# Tuning a minibinder against a copper chaperone

The target is a copper chaperone from Actinomycetota, or possibly one domain of it.

Target sequence: MTSQPTSTTVTIDGMTCGHCAATIRDAVSPLAGVTNVDVSVRSRAMTVRTDGPADLEAITTAVRDAGYEVTS

Starting binder, 77 residues: MSREEIIRRLIRLDRRTRNRLRRLIRRNGPSPEAYALQRRVIRILRRLIARLATDEEGEYLHAEIAAEDAEEAEAAA

The site combines helix and loop surfaces on the target. Its His19 meets all three binder helices, with Cys17, Cys20, Thr23 and Asp26 nearby, while a second stretch of the target, around Ala66 and Tyr68, mainly faces the binder's helix 2.

All structures and effects on binding here are computed, so they are informed guesses rather than measurements. Each mutant is built on and compared with the best design so far, called the parent. Substitutions are always in the binder.

## 1. Ile42→Leu

Ile42, in helix 2, has no lasting contact with the target. Basically, moving to leucine pushes predicted binding upward, and this mutant becomes the parent.

Leu42 only grazes the target's Gly67. Its different branching may fit better, but so faint a contact hardly explains the gain.

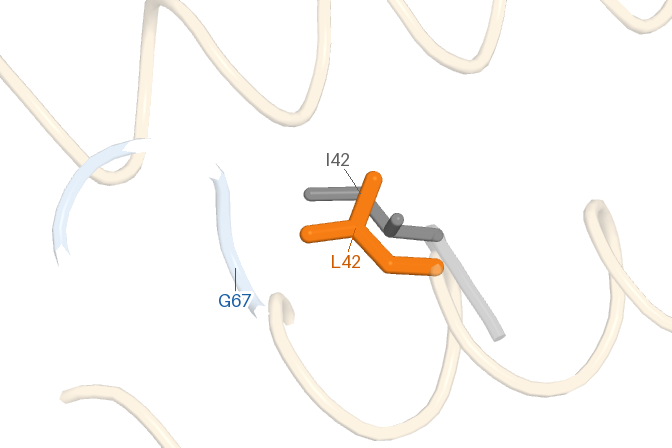
Ile42→Leu beside the target's Gly67, with the old side chain in gray, the new one in orange and the target in blue. Each close-up shows one of several predicted models, with close polar atoms joined by dashes; the text counts only contacts that most of the models share.

## 2. His62→Met

His62, in helix 3, hydrogen-bonds to the target's His19, Thr23 and Asp26 and rests against His19, Ala22 and Thr23. Predicted affinity after His62→Met is reduced, so the parent stays.

The mutant cannot be placed reliably on the target. Methionine lacks the ring's hydrogen-bonding nitrogens, which this polar patch probably favors.

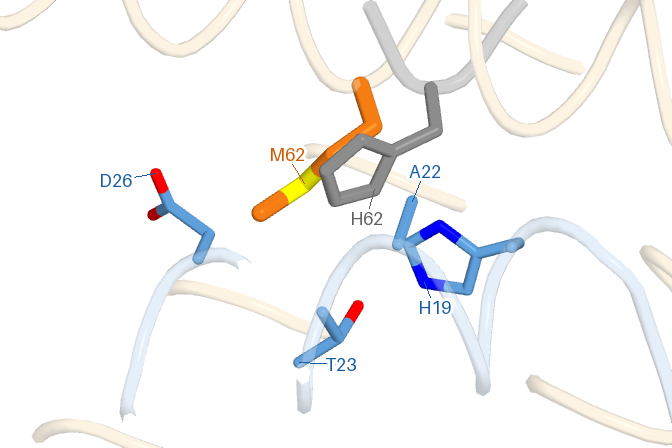
His62→Met with the target's His19, Ala22, Thr23 and Asp26.

## 3. Tyr60→Arg

Tyr60 also lies in helix 3, without a steady partner on the target. If Tyr60→Arg goes ahead, the parent is expected to be roughly matched as a binder.

Arginine finds no partner either, which may be why the added charge matters little. The parent is kept.

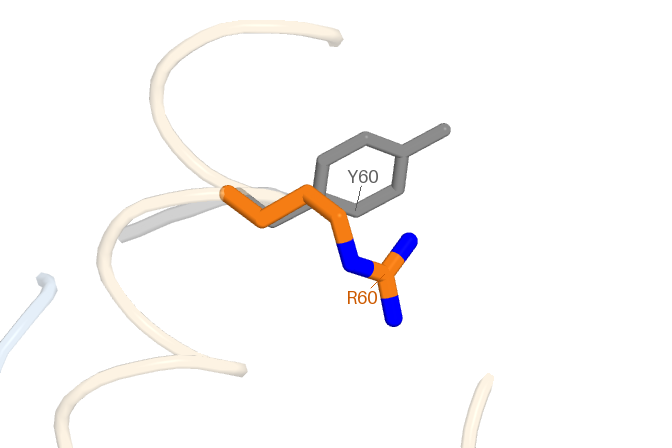
Tyr60→Arg, with no target residue close enough to draw.

## 4. Ile49→Thr

Ile49, in helix 2, nestles against the target's Cys17 and His19. The short version for Ile49→Thr: far worse predicted binding. It is dropped.

No dependable bound arrangement emerges. Threonine branches like isoleucine but is smaller and polar, suggesting that this spot needs hydrophobic bulk.

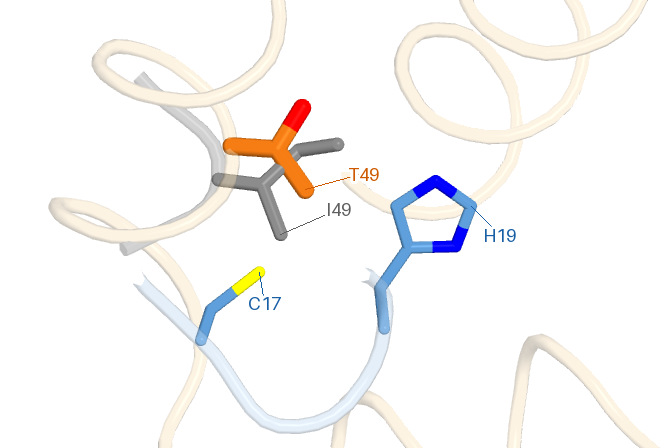
Ile49→Thr laid onto the parent's pose, with the target's Cys17 and His19.

## 5. Arg46→Gly, Gly58→Asp and His62→Asp

Arg46, in helix 2, lies against the target's Cys20 and Tyr68. It hydrogen-bonds to Tyr68 and the backbone of Ala66 and Gly67, and its own backbone bonds to the target's Thr16. In helix 3, Gly58 brushes the target's Gly18 and His19, while His62 holds its polar patch. With all three substitutions introduced, the computed verdict is severe impairment, and none is kept.

The mutant's position on the target is uncertain. Losing the arginine side chain is a plausible cause, but the blame cannot be divided.

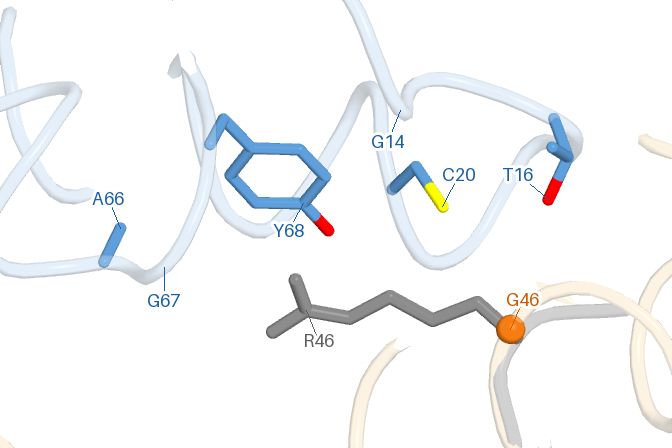
Arg46→Gly laid onto the parent's pose, with target residues including Thr16, Cys20, Ala66 and Tyr68.

## 6. Leu21→Phe

Leu21, in helix 1, just reaches the target's Gly67. If Leu21→Phe is made, binding is predicted to be far better, and this mutant takes over as parent.

Phe21 itself has no steady target contact. Elsewhere, the binder's Tyr35 now leans on the target's Arg64 and hydrogen-bonds to Asp65. The binder's Arg22 also meets that aspartate, while its Arg18 leaves the target's Thr23. The larger ring may act indirectly, adjusting how the helices sit against the target.

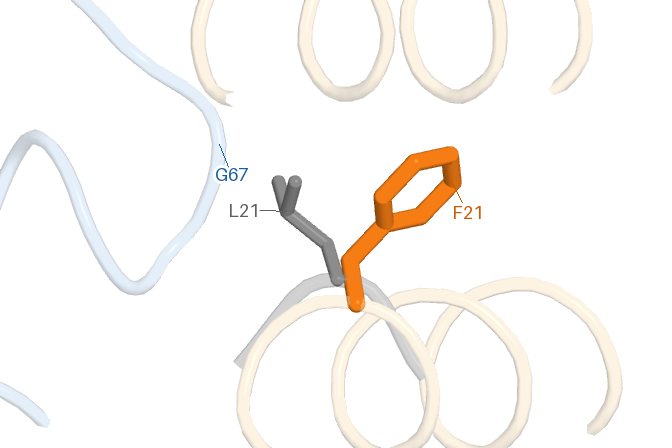
Leu21→Phe with the target's Gly67.

## 7. Glu71→Ala

Glu71, in helix 3, does not engage the target. Basically, Glu71→Ala leaves modelled binding about where it was.

Alanine makes no contact either, so the charge seems dispensable for the interface. The parent is unchanged.

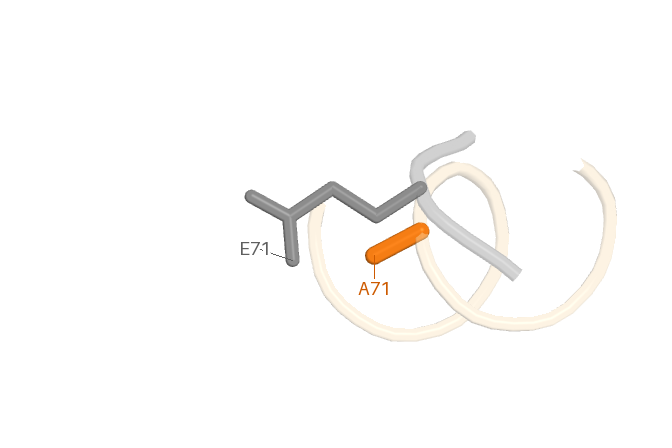
Glu71→Ala, with no target residue near enough to show.

## 8. Asp14→His, Gln38→Tyr and Arg46→Asp

Asp14, in helix 1, touches and hydrogen-bonds to the target's His19. Gln38, in helix 2, bonds to the backbone of the target's Asp65 and rests on Gly67. Arg46 bridges the target's Cys20 and its Ala66–Tyr68 stretch. Expected affinity after these substitutions is sharply reduced, so the parent stands.

His14 bonds to the target's His19 and Tyr68, and Tyr38 keeps the Gly67 contact without the backbone bond. Asp46 still bonds to the target's Tyr68 but loses the bonds to Thr16, Ala66 and Gly67. The binder's Arg22 and Arg43 gain contacts while its Tyr35 and Arg39 lose some. The missing backbone bonds may outweigh the gains, though no substitution is isolated.

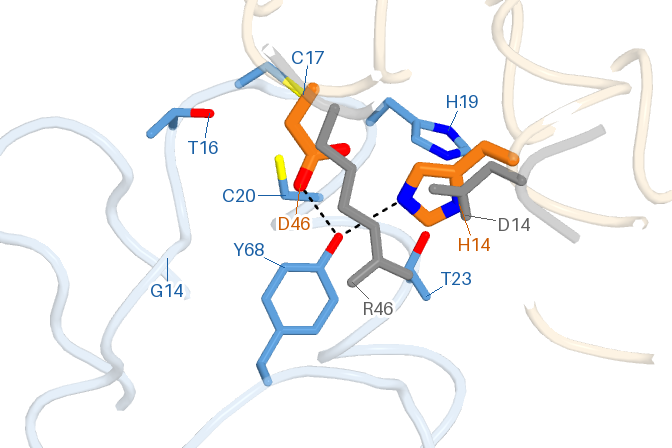
Arg46→Asp and Asp14→His with target residues including Cys17, His19, Cys20 and Tyr68.

## 9. Arg43→Ala, Gly58→Ala and His62→Tyr

Arg43, in helix 2, forms a salt bridge with the target's Asp13. Gly58 skims the target's Gly18 and His19, and His62 bonds to the target's His19 and Asp26. If these substitutions go ahead, the parent is predicted to remain much the better binder, so it is retained.

Ala43 gives up the salt bridge, Ala58 presses on the target's His19, and the binder's Asp55 gains some packing. Tyr62 bonds to the target's Asp26 but no longer to His19. Crowding or lost polar contacts could each contribute.

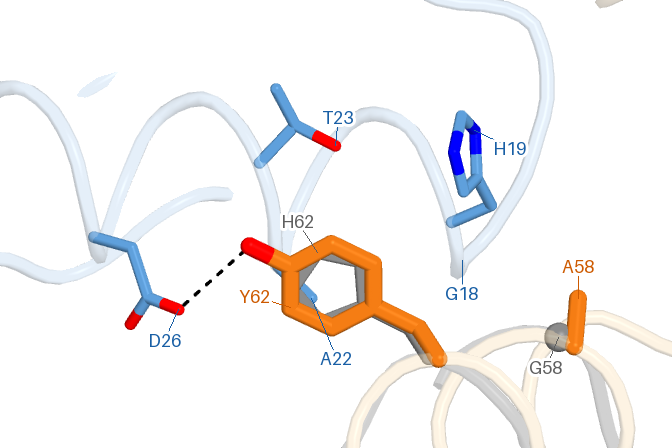
His62→Tyr and Gly58→Ala with the target's Gly18, His19, Ala22, Thr23 and Asp26.

## 10. His62→Asp

Here His62, which links the target's His19 and Asp26 and covers Ala22 and Thr23, changes alone. In short, His62→Asp means worse expected binding, and it is set aside.

Asp62 keeps the bond to the target's His19 but loses touch with Thr23 and puts a negative charge near Asp26. Trading a hydrogen bond for repulsion probably hurts. Together with the methionine result, this suggests that histidine suits the spot because it bonds to both partners.

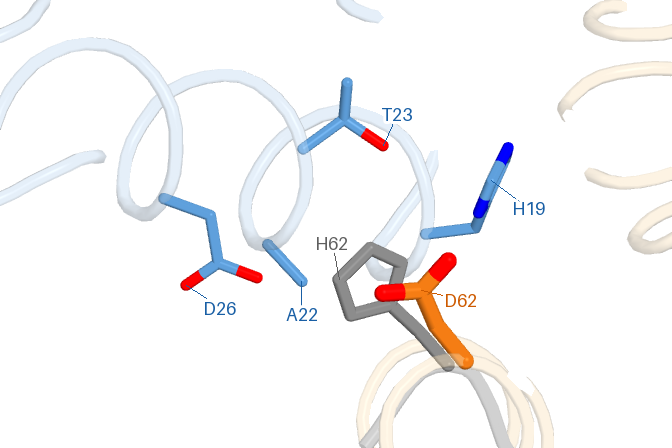
His62→Asp with the target's His19, Ala22, Thr23 and Asp26.

## 11. Asn19→Arg, Leu45→Ile and Tyr60→Arg

These binder residues sit in helices 1, 2 and 3 respectively, none in steady contact with the target. With the substitutions introduced, the predicted verdict for binding is improvement, and all three pass into the new parent.

The new side chains also stay off the target. The binder's Arg22 and Arg43 even lose their contacts with the target's Asp65 and Asp13, so contacts do not explain the gain. Tyr60→Arg alone made little difference in an earlier parent, but the credit here belongs to the set.

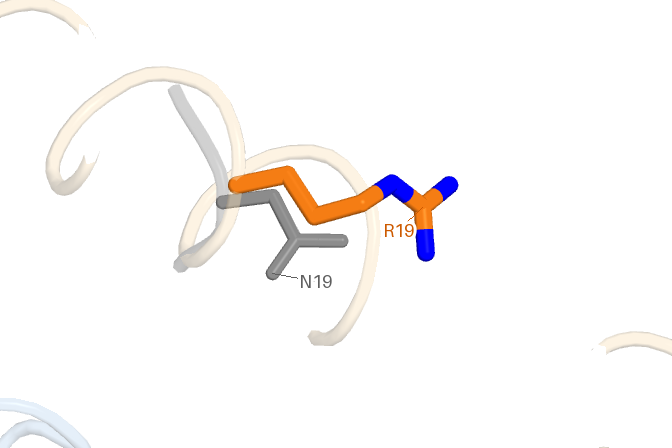
Asn19→Arg, with no target residue within drawing range.

## 12. Tyr35→Asn

Tyr35, in helix 2, lies along the target's Arg64 and hydrogen-bonds to Asp65. If Tyr35→Asn is made, modelled binding is far poorer, so tyrosine stays.

Asn35 holds neither contact, and the binder's Arg39 slips off the target's Tyr68. Asparagine can hydrogen-bond, but it probably lacks the reach and broad face needed here.

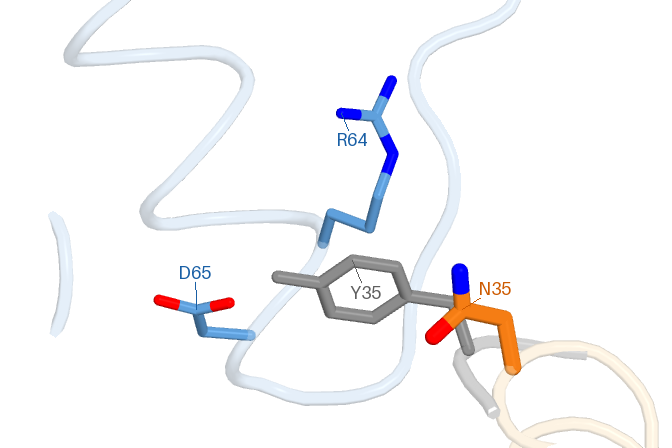
Tyr35→Asn with the target's Arg64 and Asp65.

## 13. Glu71→Ala

This substitution returns on the current parent, where Glu71 still has no target partner. If it goes ahead, mutant and parent are predicted to bind about equally.

Ala71 again stays clear of the target, which likely explains the tie. It is not carried forward.

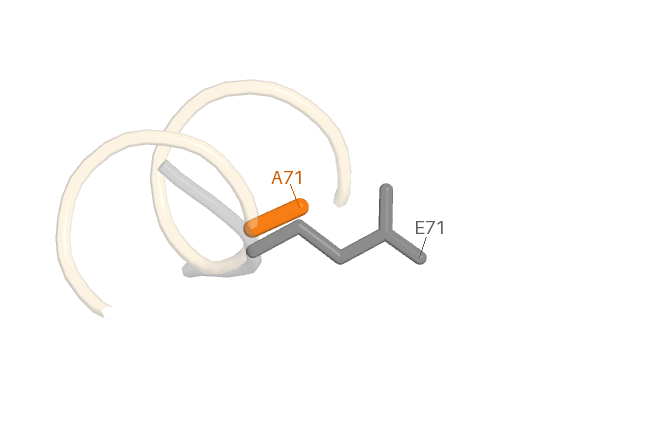
Glu71→Ala, with no target residue close enough to appear.

## 14. Glu4→Arg

Glu4, early in helix 1, makes no sustained target contact. The short version for Glu4→Arg: no real change in predicted binding.

Arg4 is equally unengaged, so the charge reversal is presumably too remote to matter. The parent keeps glutamate.

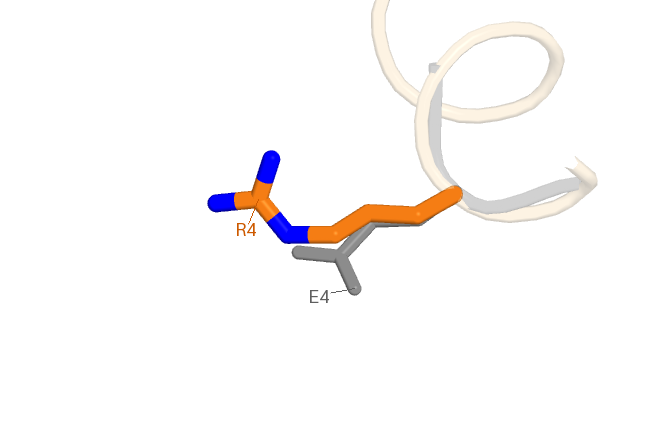
Glu4→Arg, with no target residue near enough to draw.

## 15. Ile65→Val

The binder's Ile65, in helix 3, has no regular contact with the target. If valine is introduced, the computed verdict for binding is essentially no change.

Val65 also stays off the interface, so the missing carbon apparently costs little. The parent remains.

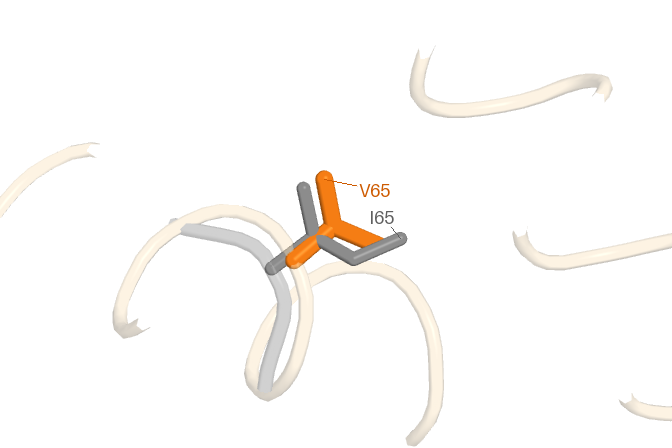
Ile65→Val, with no target residue close enough to show.

## 16. Arg46→Asp, Ala50→Asp and His62→Asp

Arg46 grips the target's Ala66–Tyr68 stretch, and its helix 2 neighbor Ala50 sits on the target's Thr16. His62 spans the target's His19 and Asp26. If all three become aspartate, binding is expected to be far poorer, and the mutant is discarded.

Asp46 loses the bonds to the target's Thr16, Ala66 and Gly67. Asp50 merely brushes the target's Thr16 and Cys17, and Asp62 faces the like charge of the target's Asp26. The binder's Ile49 and Arg39 lose packing too, although its Arg43 regains the salt bridge. Short acidic side chains seem ill suited here, but their separate costs are unresolved.

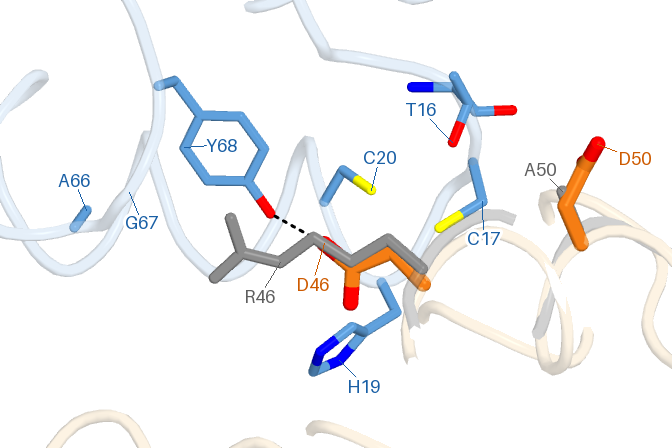
Arg46→Asp and Ala50→Asp with target residues including Thr16, Cys17, Cys20 and Tyr68.

## The resulting design

The best design is mutant 11, which carries Asn19→Arg, Leu21→Phe, Ile42→Leu, Leu45→Ile and Tyr60→Arg. It is predicted to bind far better than the start, with a confidently modelled interface.

Final sequence: MSREEIIRRLIRLDRRTRRRFRRLIRRNGPSPEAYALQRRVLRIIRRLIARLATDEEGERLHAEIAAEDAEEAEAAA

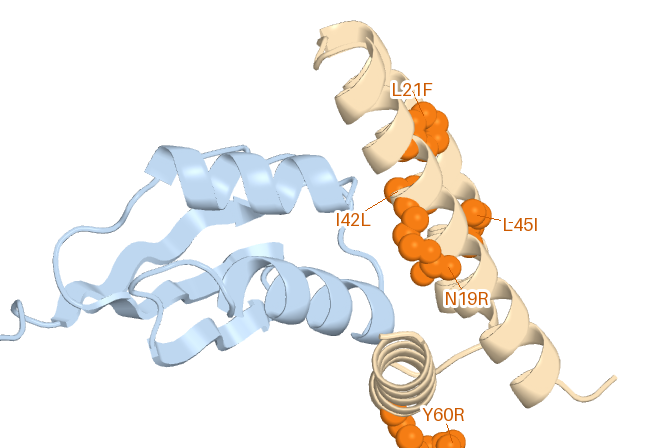
The final complex, with the target in pale blue, the binder in pale orange and side chains that differ from the start as orange spheres.

## What this target wants

The predictions favor surrounding the target's His19, with a bulky hydrophobic residue at binder position 49 and a histidine at 62 that also bonds to the target's Asp26. The binder's Ile11 and Asp14 complete that enclosure, though neither is tested alone.

Along the target's Arg64–Tyr68 stretch, they favor a large, hydrogen-bonding aromatic at binder position 35. A long donor such as arginine also appears to suit position 46, although that evidence comes from combined substitutions. Salt bridges from the binder's Arg39 and Glu59 to the target's Glu69 and Arg25 flank the site.

The predictions argue against small polar residues at binder positions 35 and 49, methionine or aspartate at 62, and probably glycine or aspartate at 46. Every computed gain comes from positions with little or no target contact, so they favor preserving the main contacts and varying the helices that support them.